# Editing a nanobody against a bacterial histidine kinase

A lone tyrosine supplies the only aromatic ring in this binding site, which is otherwise built largely from alanines, prolines and polar residues on helices and their adjoining loops. The target is a histidine kinase from Betaproteobacteria, possibly just one domain of it, and the binder is a nanobody (VHH). All structures and outcomes here come from computation, with nothing measured in the lab.

Target sequence: MRVLYIDDDRINSLLFVEACRFAGGVETETAASGAEAMEVVQRWRPDLLVVDLHLPDTNGYALLPALRAQLQAPTLPAFLCTADETALVAGPAQEAGFDGCWSKPVDLQSILAELARRSGHSGLDRN

Starting nanobody: DVQLQASGGGSVQAGGSLRLSCVASQNGIENYAMGWYRQVPGSQRERVALIAGGITFYAGSVEGRFTISRDNAKNSIYLQMNNLKPEDSAVYYCRATRSRSYWGQGTQVTVSS

Structure prediction before any mutation:
């Protein structure tokens, strides 16, 4: 499974990459901006997106449909990641097409559980 | 639903310029991926330009010649088309995308040699 993690915070990005490396079976790429994310998807096709709401050059609500359009993948699984309270952003996230949202700092166990559920290896139980 | 009204098409000689406009029925277009697409009869629509927040993306065939922009106060996007070529002749459509996509009516651009 390939995951693109989009967050301008280097520490969050490193923590996510390390979590995926520890879990195994997850190949990761990161982007620190919307422009970088658009460049990455030209050369690397993700199976799942994790998108920060606030980026230096765009917002996650506008970025998600742009990435899906670039990939020609209108239902590509995507999760919003934000420092805002998730209850306040859940509605807007759903309207933008996100499959869920997570508060920062991201709960590692919740990420790994969701990635395992979407891996297509339904016979594997990691928990 | 978002309704989109495209305008500004027309006929121009090669090397000329046109500016397309697209007005949205809803506020908050900065939270959409907005774009321009074009279609020649018998072909699929192709993306020409995209704007999402402060980022833009262009098809290679138009890069350096076309500029997409957004005016949030007017709920509008624009496509400035410079140094037009006969191969730019097409019906141009604007698109707004969040969880669903919405399309404007086409506007014809014709570039003669």
């Amino acid at each position: 499974m390939r995951v693109l993690y989009i967050d301008d915070d280097r520490i969050n990005s490193l923590l996510f990459v390390e979590a995926c490396r520890f879990a195994g079976g997850v190949e990761t790429e990161t982007a620190a901006s919307g422009a970088e994310a658009m460049e990455v998807v030209q050369r690397w096709r993700p199976d799942l997106l994790v998108v920060d709401l606030h980026l230096p050059d765009t917002n996650g609500y506008a970025l998600l449909p742009a990435l899906r359009a670039q990939l020609q993948a209108p239902t590509l699984p995507a999760f919003l990641c934000t420092a805002d309270e998730t209850a306040l952003v859940a509605g807007p996230a759903q309207e933008a097409g996100f499959d869920g949202c997570w508060s920062k700092p991201v709960d590692l166990q919740s990420i790994l559980a969701e990635l395992a559920r979407r891996s297509g290896h339904s016979g594997l139980d990691r928990n | 639903d978002v309704q989109l009204q495209a305008s500004g098409g027309g006929s121009v000689q090669a090397g000329g310029s046109l500016r397309l406009s697209c007005v949205a029925s809803q506020n908050g277009i900065e939270n959409y991926a907005m774009g321009w697409y074009r279609q020649v009869p018998g072909s699929q629509r192709e993306r020409v330009a995209l704007i999402a927040g402060g980022i833009t993306f262009y098809a290679g065939s138009v890069e350096g010649r076309f500029t997409i922009s957004r005016d949030n106060a007017k709920n509008s996007i624009y496509l400035q088309m410079n140094n037009l070529k006969p191969e730019d002749s097409a019906v141009y459509y604007c698109r707004a995308t969040r969880s669903r996509s919405y399309w404007g009516q086409g506007t014809q651009v014709t570039v003669s040699s």

Numbering runs sequentially along each chain and follows no antibody scheme. In the starting model, the binder's CDR1 meets the target helix carrying that tyrosine, Tyr61, while framework Arg47 hydrogen-bonds to target Gln70 further along it. CDR2 reaches the target's Asp57 loop and the helix bearing Gly34, Ala35 and Met38. CDR3 lies against target Pro65 and the stretch around Glu95.

Each round edits the nanobody and compares the result with the baseline, meaning the best design so far.

## CDR1 and the Tyr61 helix

Round 1 makes p.Asn31Thr/p.Ser101Asp, and the modelled interface deteriorates. Binder Asn31 rests against target Tyr61, whereas Thr31 makes a backbone hydrogen bond to target Gln70, with the nanobody docked differently. Binder position 101 has no consistent contact as serine or aspartate. Losing the tyrosine contact may matter, but the two edits cannot be separated. The baseline stays.

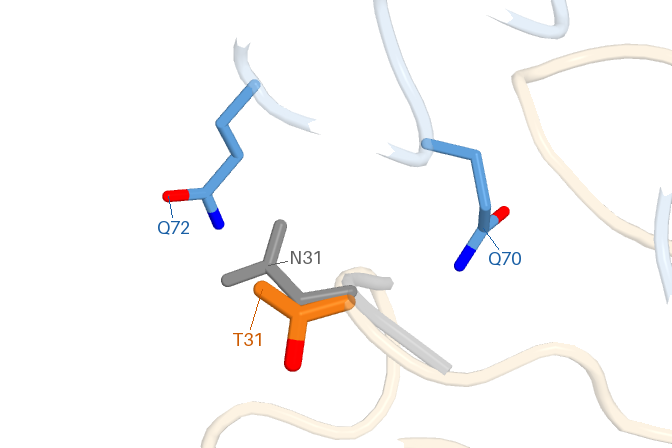
The p.Asn31Thr edit near target Gln70 and Gln72, with the old binder laid onto the new pose (in close-ups, old side chains are gray, new ones orange and target residues blue). Throughout, dashed lines are the polar contacts of just the one model drawn; the description keeps to bonds found in a majority of the models.

Round 2 tries p.Asn31Ser alone, and computed binding drops sharply. The variant has no reliable placement on the target. Serine is polar too, but shorter, so the likely loss is the fit of the asparagine's flat amide against target Tyr61. Asn31 is kept.

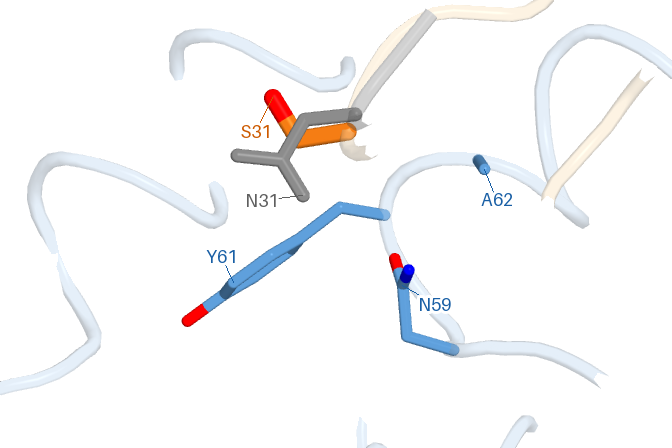
The p.Asn31Ser edit with target Asn59, Tyr61 and Ala62.

With p.Ala33Leu in round 3, the nanobody is predicted to bind much more weakly. Binder Ala33 fits against target Pro65 and Ala66, and with leucine the docking becomes uncertain. A methyl group lets the two backbones approach closely, and a larger branched side chain probably holds them apart. The edit is dropped.

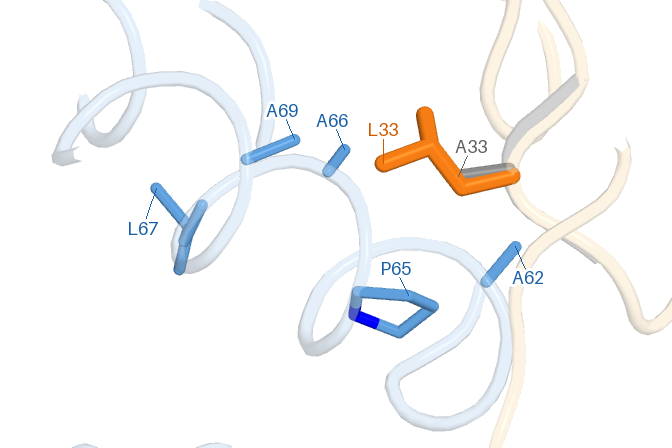
The p.Ala33Leu variant laid onto the earlier pose, by target Ala62, Pro65 and Ala66.

## CDR2, CDR1 and the surface around the target's Asp57 loop

Round 4 introduces p.Ile55Arg, and the modelled interface deteriorates badly. Binder Ile55 covers target Gly34, Ala35 and Asp57, but the arginine variant finds no dependable arrangement. Although the aspartate might look like a salt-bridge partner, the glycine and alanine offer a nonpolar surface that probably suits a long, charged side chain poorly. The baseline is unchanged.

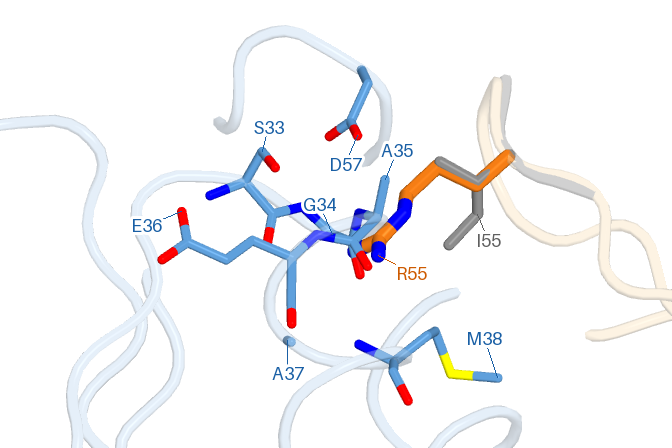
The p.Ile55Arg variant laid onto the earlier pose, near target Gly34, Ala35, Met38 and Asp57.

In round 5, p.Gly53Asn sends computed binding far down. Binder Gly53 only brushes target Asp57, Thr58 and Ala62, yet replacing it leaves the complex poorly defined. Its neighbours Ala52 and Gly54 both hydrogen-bond to the target loop through their backbones. Glycine may provide the clearance or backbone angles those bonds need, and it stays.

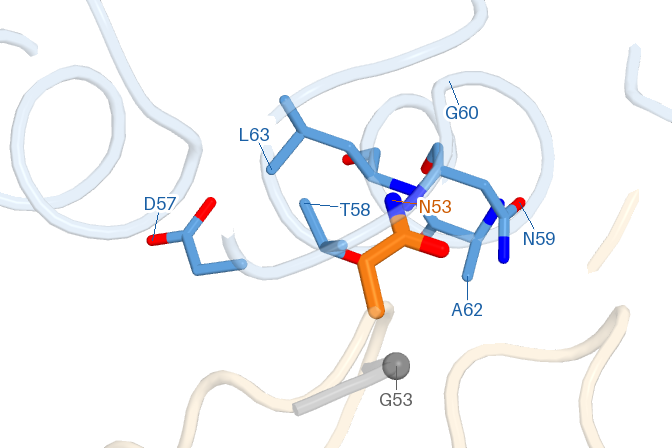
The p.Gly53Asn variant laid onto the earlier pose, beside target Asp57, Thr58 and Ala62.

Round 6 tests p.Tyr32Ile, which is predicted to bind more weakly. Binder Tyr32 makes only glancing contact with target Ala62, and the isoleucine variant cannot be placed with confidence. So slight a contact does not explain the loss, though the ring may help shape CDR1. Tyrosine remains.

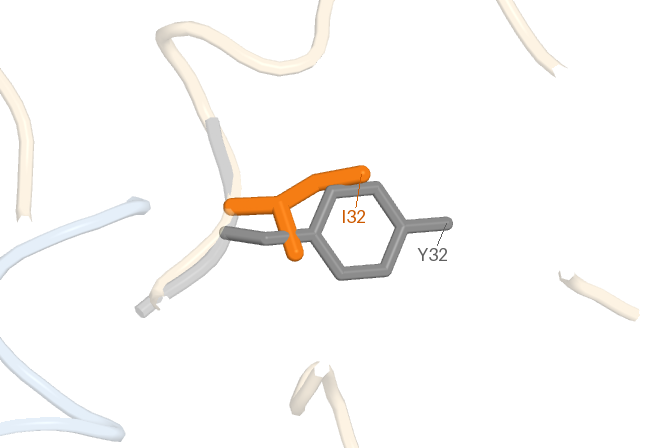
The p.Tyr32Ile edit, with no target residue close enough to be drawn.

Round 7 combines p.Asn31Trp/p.Ile55Lys, and computed binding falls steeply. No credible docking replaces the contacts of binder Asn31 with target Tyr61 and of binder Ile55 with target Gly34, Ala35 and Asp57. Lysine resembles the arginine of round 4, and tryptophan is far bulkier than asparagine, so either could be responsible. Neither is retained.

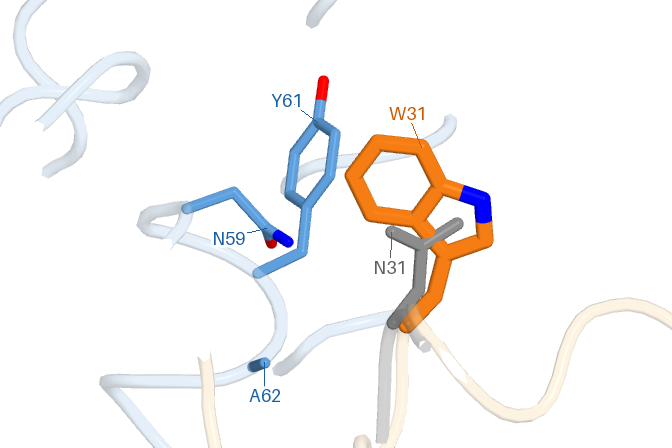
The p.Asn31Trp edit in the variant laid onto the earlier pose, near target Asn59, Tyr61 and Ala62.

For p.Tyr32Met/p.Gly53Asp in round 8, the modelled interface deteriorates severely. Both original residues lightly touch target Ala62, and the double variant has no settled position. Aspartate would put a side chain where glycine has none, and a negative charge near target Asp57. That is a plausible cause, but the methionine may contribute too. Both edits are discarded.

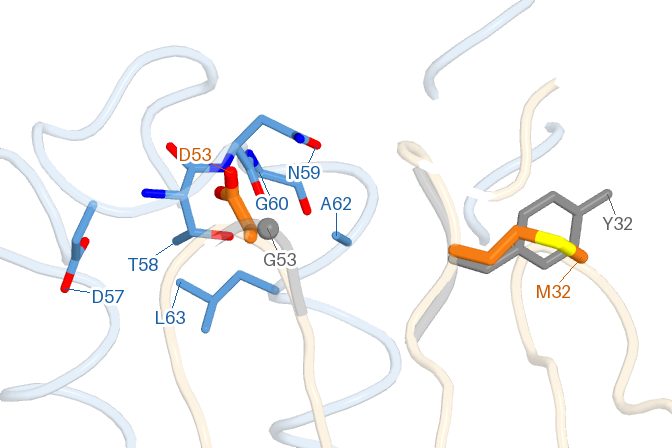
The p.Tyr32Met/p.Gly53Asp variant laid onto the earlier pose, with target Asp57, Thr58 and Ala62.

## CDR3 and the surface from Ala62 to Ala96

Round 9 brings p.Thr97Tyr, and the design is predicted to bind far more weakly. Binder Thr97 leans on target Pro65, while the tyrosine variant docks without confidence. Aromatic rings often stack well on proline, but this spot probably lacks the room. The baseline holds.

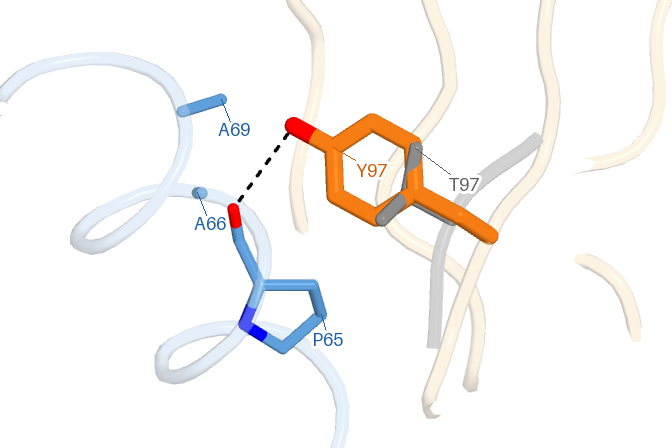
The p.Thr97Tyr edit with target Pro65, Ala66 and Ala69.

In round 10, p.Arg98Trp lowers computed binding greatly. Binder Arg98 hydrogen-bonds to the backbone of target Pro92 and lies along Glu95 and Ala96. With tryptophan, no trustworthy complex emerges. A flexible, positive side chain suits a helix end with backbone carbonyls and a glutamate, and a rigid, neutral indole is presumably a poor substitute. Arginine stays.

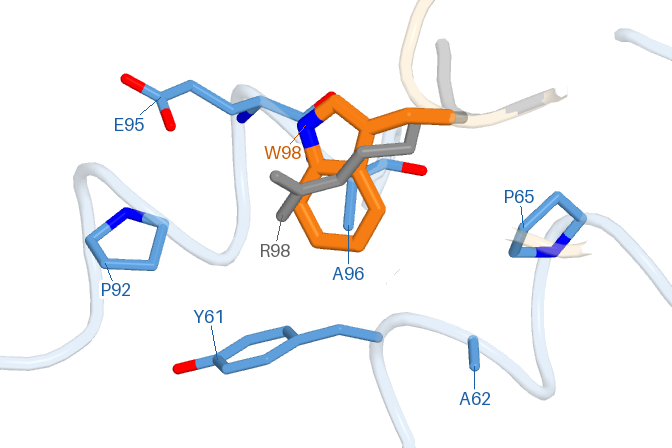
The p.Arg98Trp variant laid onto the earlier pose, near target Pro92, Glu95 and Ala96.

Round 11 pairs p.Ala52Leu/p.Arg98Val, and the modelled interface deteriorates heavily, leaving the binding mode unresolved. Binder Ala52 sits against target Ala62 and bonds through its backbone to Thr58, a close approach that leucine could obstruct. Valine lacks the reach and charge that binder Arg98 brings to target Pro92 and Glu95. Their shares of the loss are unknown, and neither is carried forward.

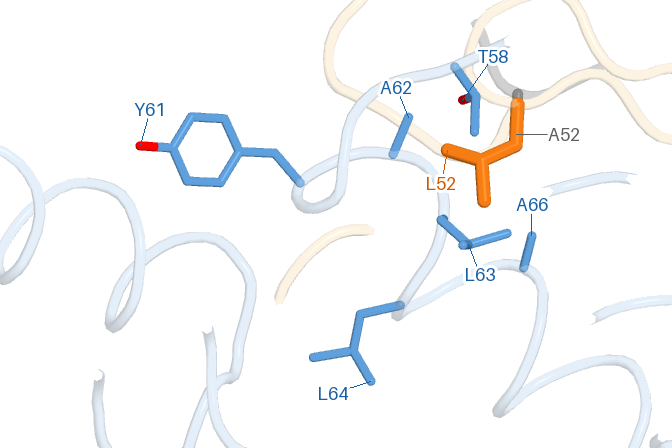
The p.Ala52Leu edit in the variant laid onto the earlier pose, by target Thr58, Tyr61 and Ala62.

## CDR2 and the Ala35 and Ala66 helices

Round 12 makes p.Gly53Thr, and computed binding goes down a long way. The light contact of binder Gly53 with target Asp57, Thr58 and Ala62 again gives way to uncertain docking. Since threonine and asparagine each do this alone despite their different shapes, having a side chain here may itself be the problem. Glycine is kept.

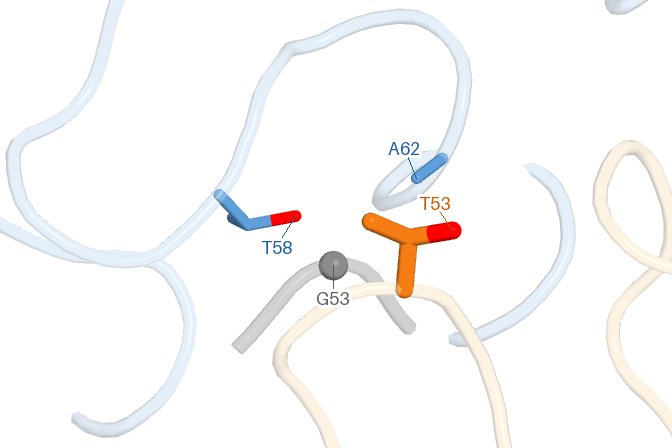
The p.Gly53Thr edit beside target Thr58 and Ala62.

Round 13 tries p.Ala33Leu/p.Phe57Ser, and the pair is predicted to bind much more weakly. The model offers no firm placement. Serine gives up the ring that binder Phe57 lays against target Met38, Gln42 and Gln70. However, the leucine facing target Pro65 and Ala66 already causes a large loss alone in round 3, so little can be said about serine. The baseline stays.

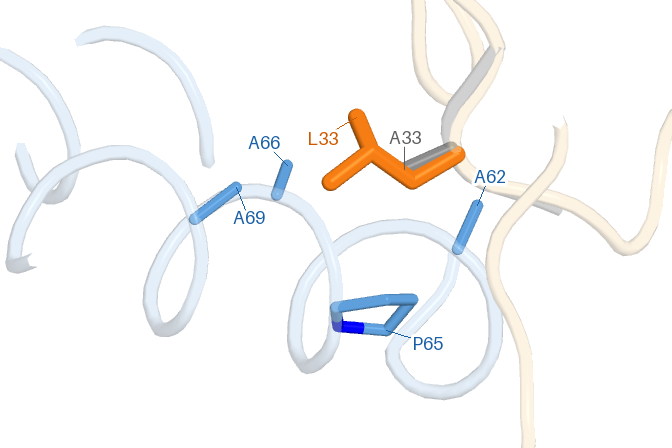
The p.Ala33Leu edit in the variant laid onto the earlier pose, near target Pro65, Ala66 and Ala69.

With p.Ile55Leu in round 14, the modelled interface improves. Binder Leu55 keeps the isoleucine's contacts with target Gly34, Ala35 and Asp57, and also reaches Thr58. The two side chains match in size and are both hydrophobic, but leucine branches further from the backbone, which appears to fit this surface better. This design becomes the baseline.

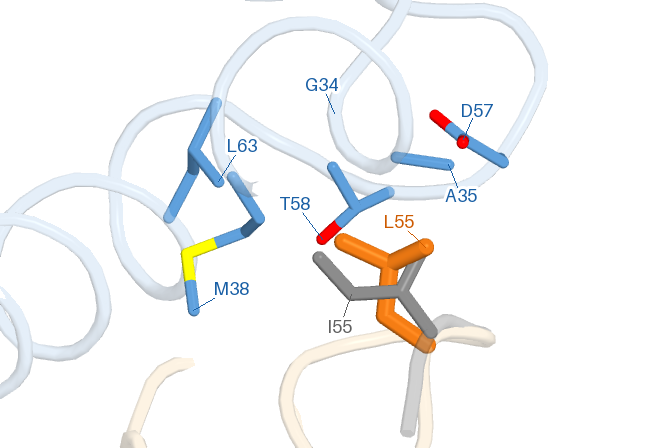
The p.Ile55Leu edit among target Gly34, Ala35, Asp57 and Thr58.

Round 15 applies p.Gly53Ala/p.Leu55Asn, and computed binding falls sharply, with no convincing docking. Asparagine puts a polar amide where binder Leu55 covers target Gly34 and Ala35, while alanine adds a methyl group beside the target's Asp57 loop. Either could upset the fit, so alanine alone remains untested. The Leu55 baseline stands.

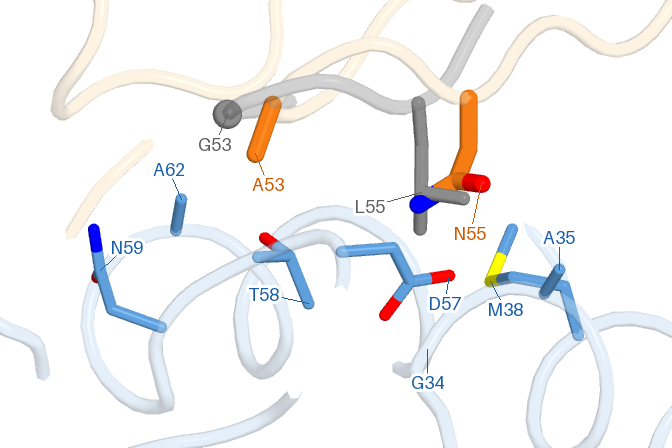
The p.Gly53Ala/p.Leu55Asn edits with target Gly34, Ala35, Asp57 and Thr58.

## CDR3 and CDR2 across the site

Round 16 introduces p.Thr97Asp, and the nanobody is predicted to bind more tightly. Binder Asp97 only skims target Pro65, where threonine makes fuller contact, and binder Leu50 loses a contact with target Ala66. These changes do not explain the gain. Together with the tyrosine in round 9, the result suggests that a compact polar residue suits this position. Asp97 joins Leu55 in the baseline.

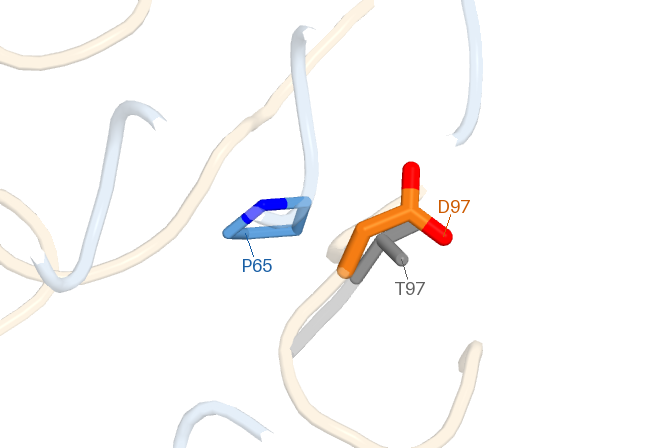
The p.Thr97Asp edit next to target Pro65.

In round 17, p.Leu55Trp makes the modelled interface deteriorate greatly. Binder Leu55 now rests on target Gly34 and Ala35, whereas tryptophan touches Gly34, Met38, Leu63 and Ala66 and the nanobody shifts. Binder Ala52 gains target Pro65 and Ala66, and binder Phe57 gains target Ala69.

Meanwhile, CDR1 pays for the move: Glu30 loses its backbone hydrogen bond to target Asn59, Asn31 leaves target Tyr61, and Ala33 leaves target Ala66. The large ring seems to fit only by pulling the binder out of register, so leucine is retained.

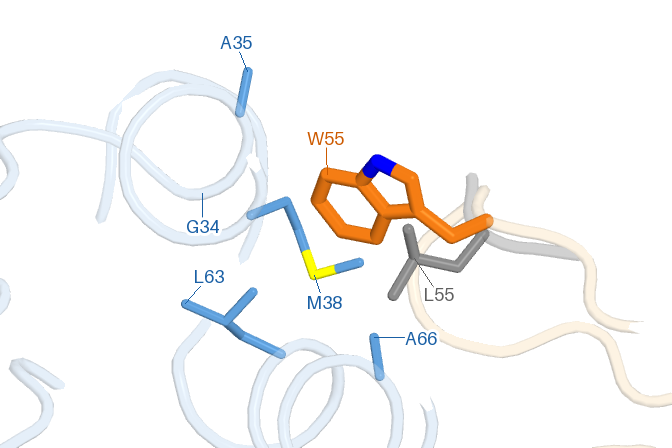
The p.Leu55Trp edit near target Gly34, Met38, Leu63 and Ala66, with the old binder laid onto the new pose.

Round 18 tests p.Gly54Val, and computed binding goes down. Binder Val54 preserves the glycine's backbone-to-backbone hydrogen bond with target Asp57 and adds side-chain contact with it, while binder Asp97 settles closer to target Pro65. The contacts do not account for the loss, though a branched residue may strain this turn. Gly54 stays.

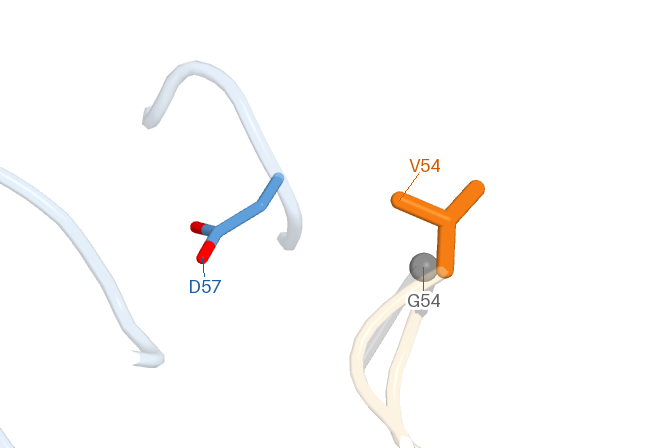
The p.Gly54Val edit against target Asp57.

Round 19 combines p.Phe57Ile/p.Ser99Arg, and the modelled interface improves. In the baseline, binder Phe57 contacts target Ala35 and Met38, and the smaller, still hydrophobic isoleucine keeps only Met38. Binder Ser99 by now just grazes target Glu95, Ala96 and Gly97, whereas the longer arginine lies against that glycine. Binder Leu50 also regains target Ala66. Neither edit is tested alone, so the gain belongs to the pair, and both are kept.

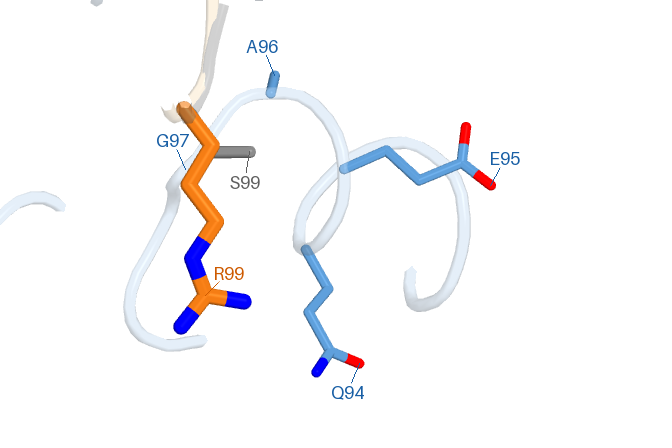
The p.Ser99Arg edit beside target Gln94, Glu95, Ala96 and Gly97.

## The resulting nanobody

The best design overall carries p.Ile55Leu/p.Phe57Ile/p.Thr97Asp/p.Ser99Arg. It is predicted to bind much more tightly than the starting nanobody, and its interface is modelled with confidence.

Final sequence: DVQLQASGGGSVQAGGSLRLSCVASQNGIENYAMGWYRQVPGSQRERVALIAGGLTIYAGSVEGRFTISRDNAKNSIYLQMNNLKPEDSAVYYCRADRRRSYWGQGTQVTVSS

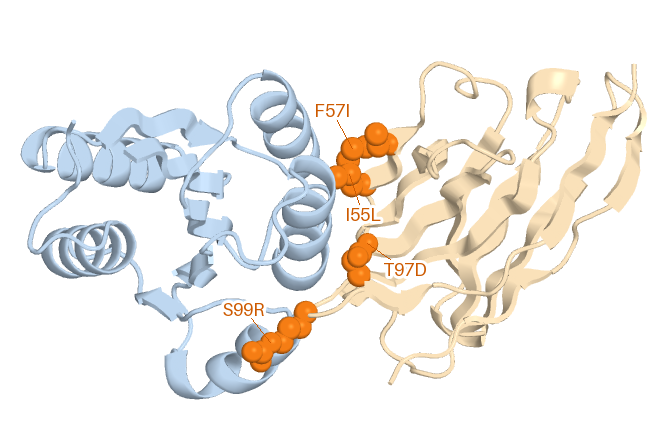
The whole final complex, with the target pale blue, the binder pale orange and the side chains that differ from the start as orange spheres.

## What this target wants from a binder

Along the target's Tyr61 helix, the predictions favor a close fit with modest side chains. That means binder Asn31 on the tyrosine, Ala33 on Pro65 and Ala66, and Ala52 on Ala62. A compact polar residue does well at binder position 97, with aspartate preferred. Binder Leu50 on target Ala66 and binder Arg47 bonded to target Gln70 add support, though neither is varied here.

At the target's Asp57 loop, the models favor backbone hydrogen bonds: binder Glu30 to Asn59, Ala52 to Thr58, and Gly54 and Leu55 to Asp57. Glycine is the preferred residue at binder positions 53 and 54, probably because it permits that approach.

The neighbouring target helix favors medium-sized aliphatic residues, with binder Leu55 on Gly34 and Ala35 and binder Ile57 on Met38. The acidic edge favors binder Arg98, which lies along target Glu95 and Ala96 and forms a salt bridge with the glutamate in the final model. Binder Arg99 covers target Gly97, although it and Ile57 are supported only as a pair.

The predictions argue against bulk at binder positions 33 and 97, arginine or tryptophan at 55, and replacing Asn31, Tyr32, Arg98 or either of those glycines. They also warn against chasing extra contact for its own sake, since both Trp55 and Val54 touch more of the target while computed binding goes down.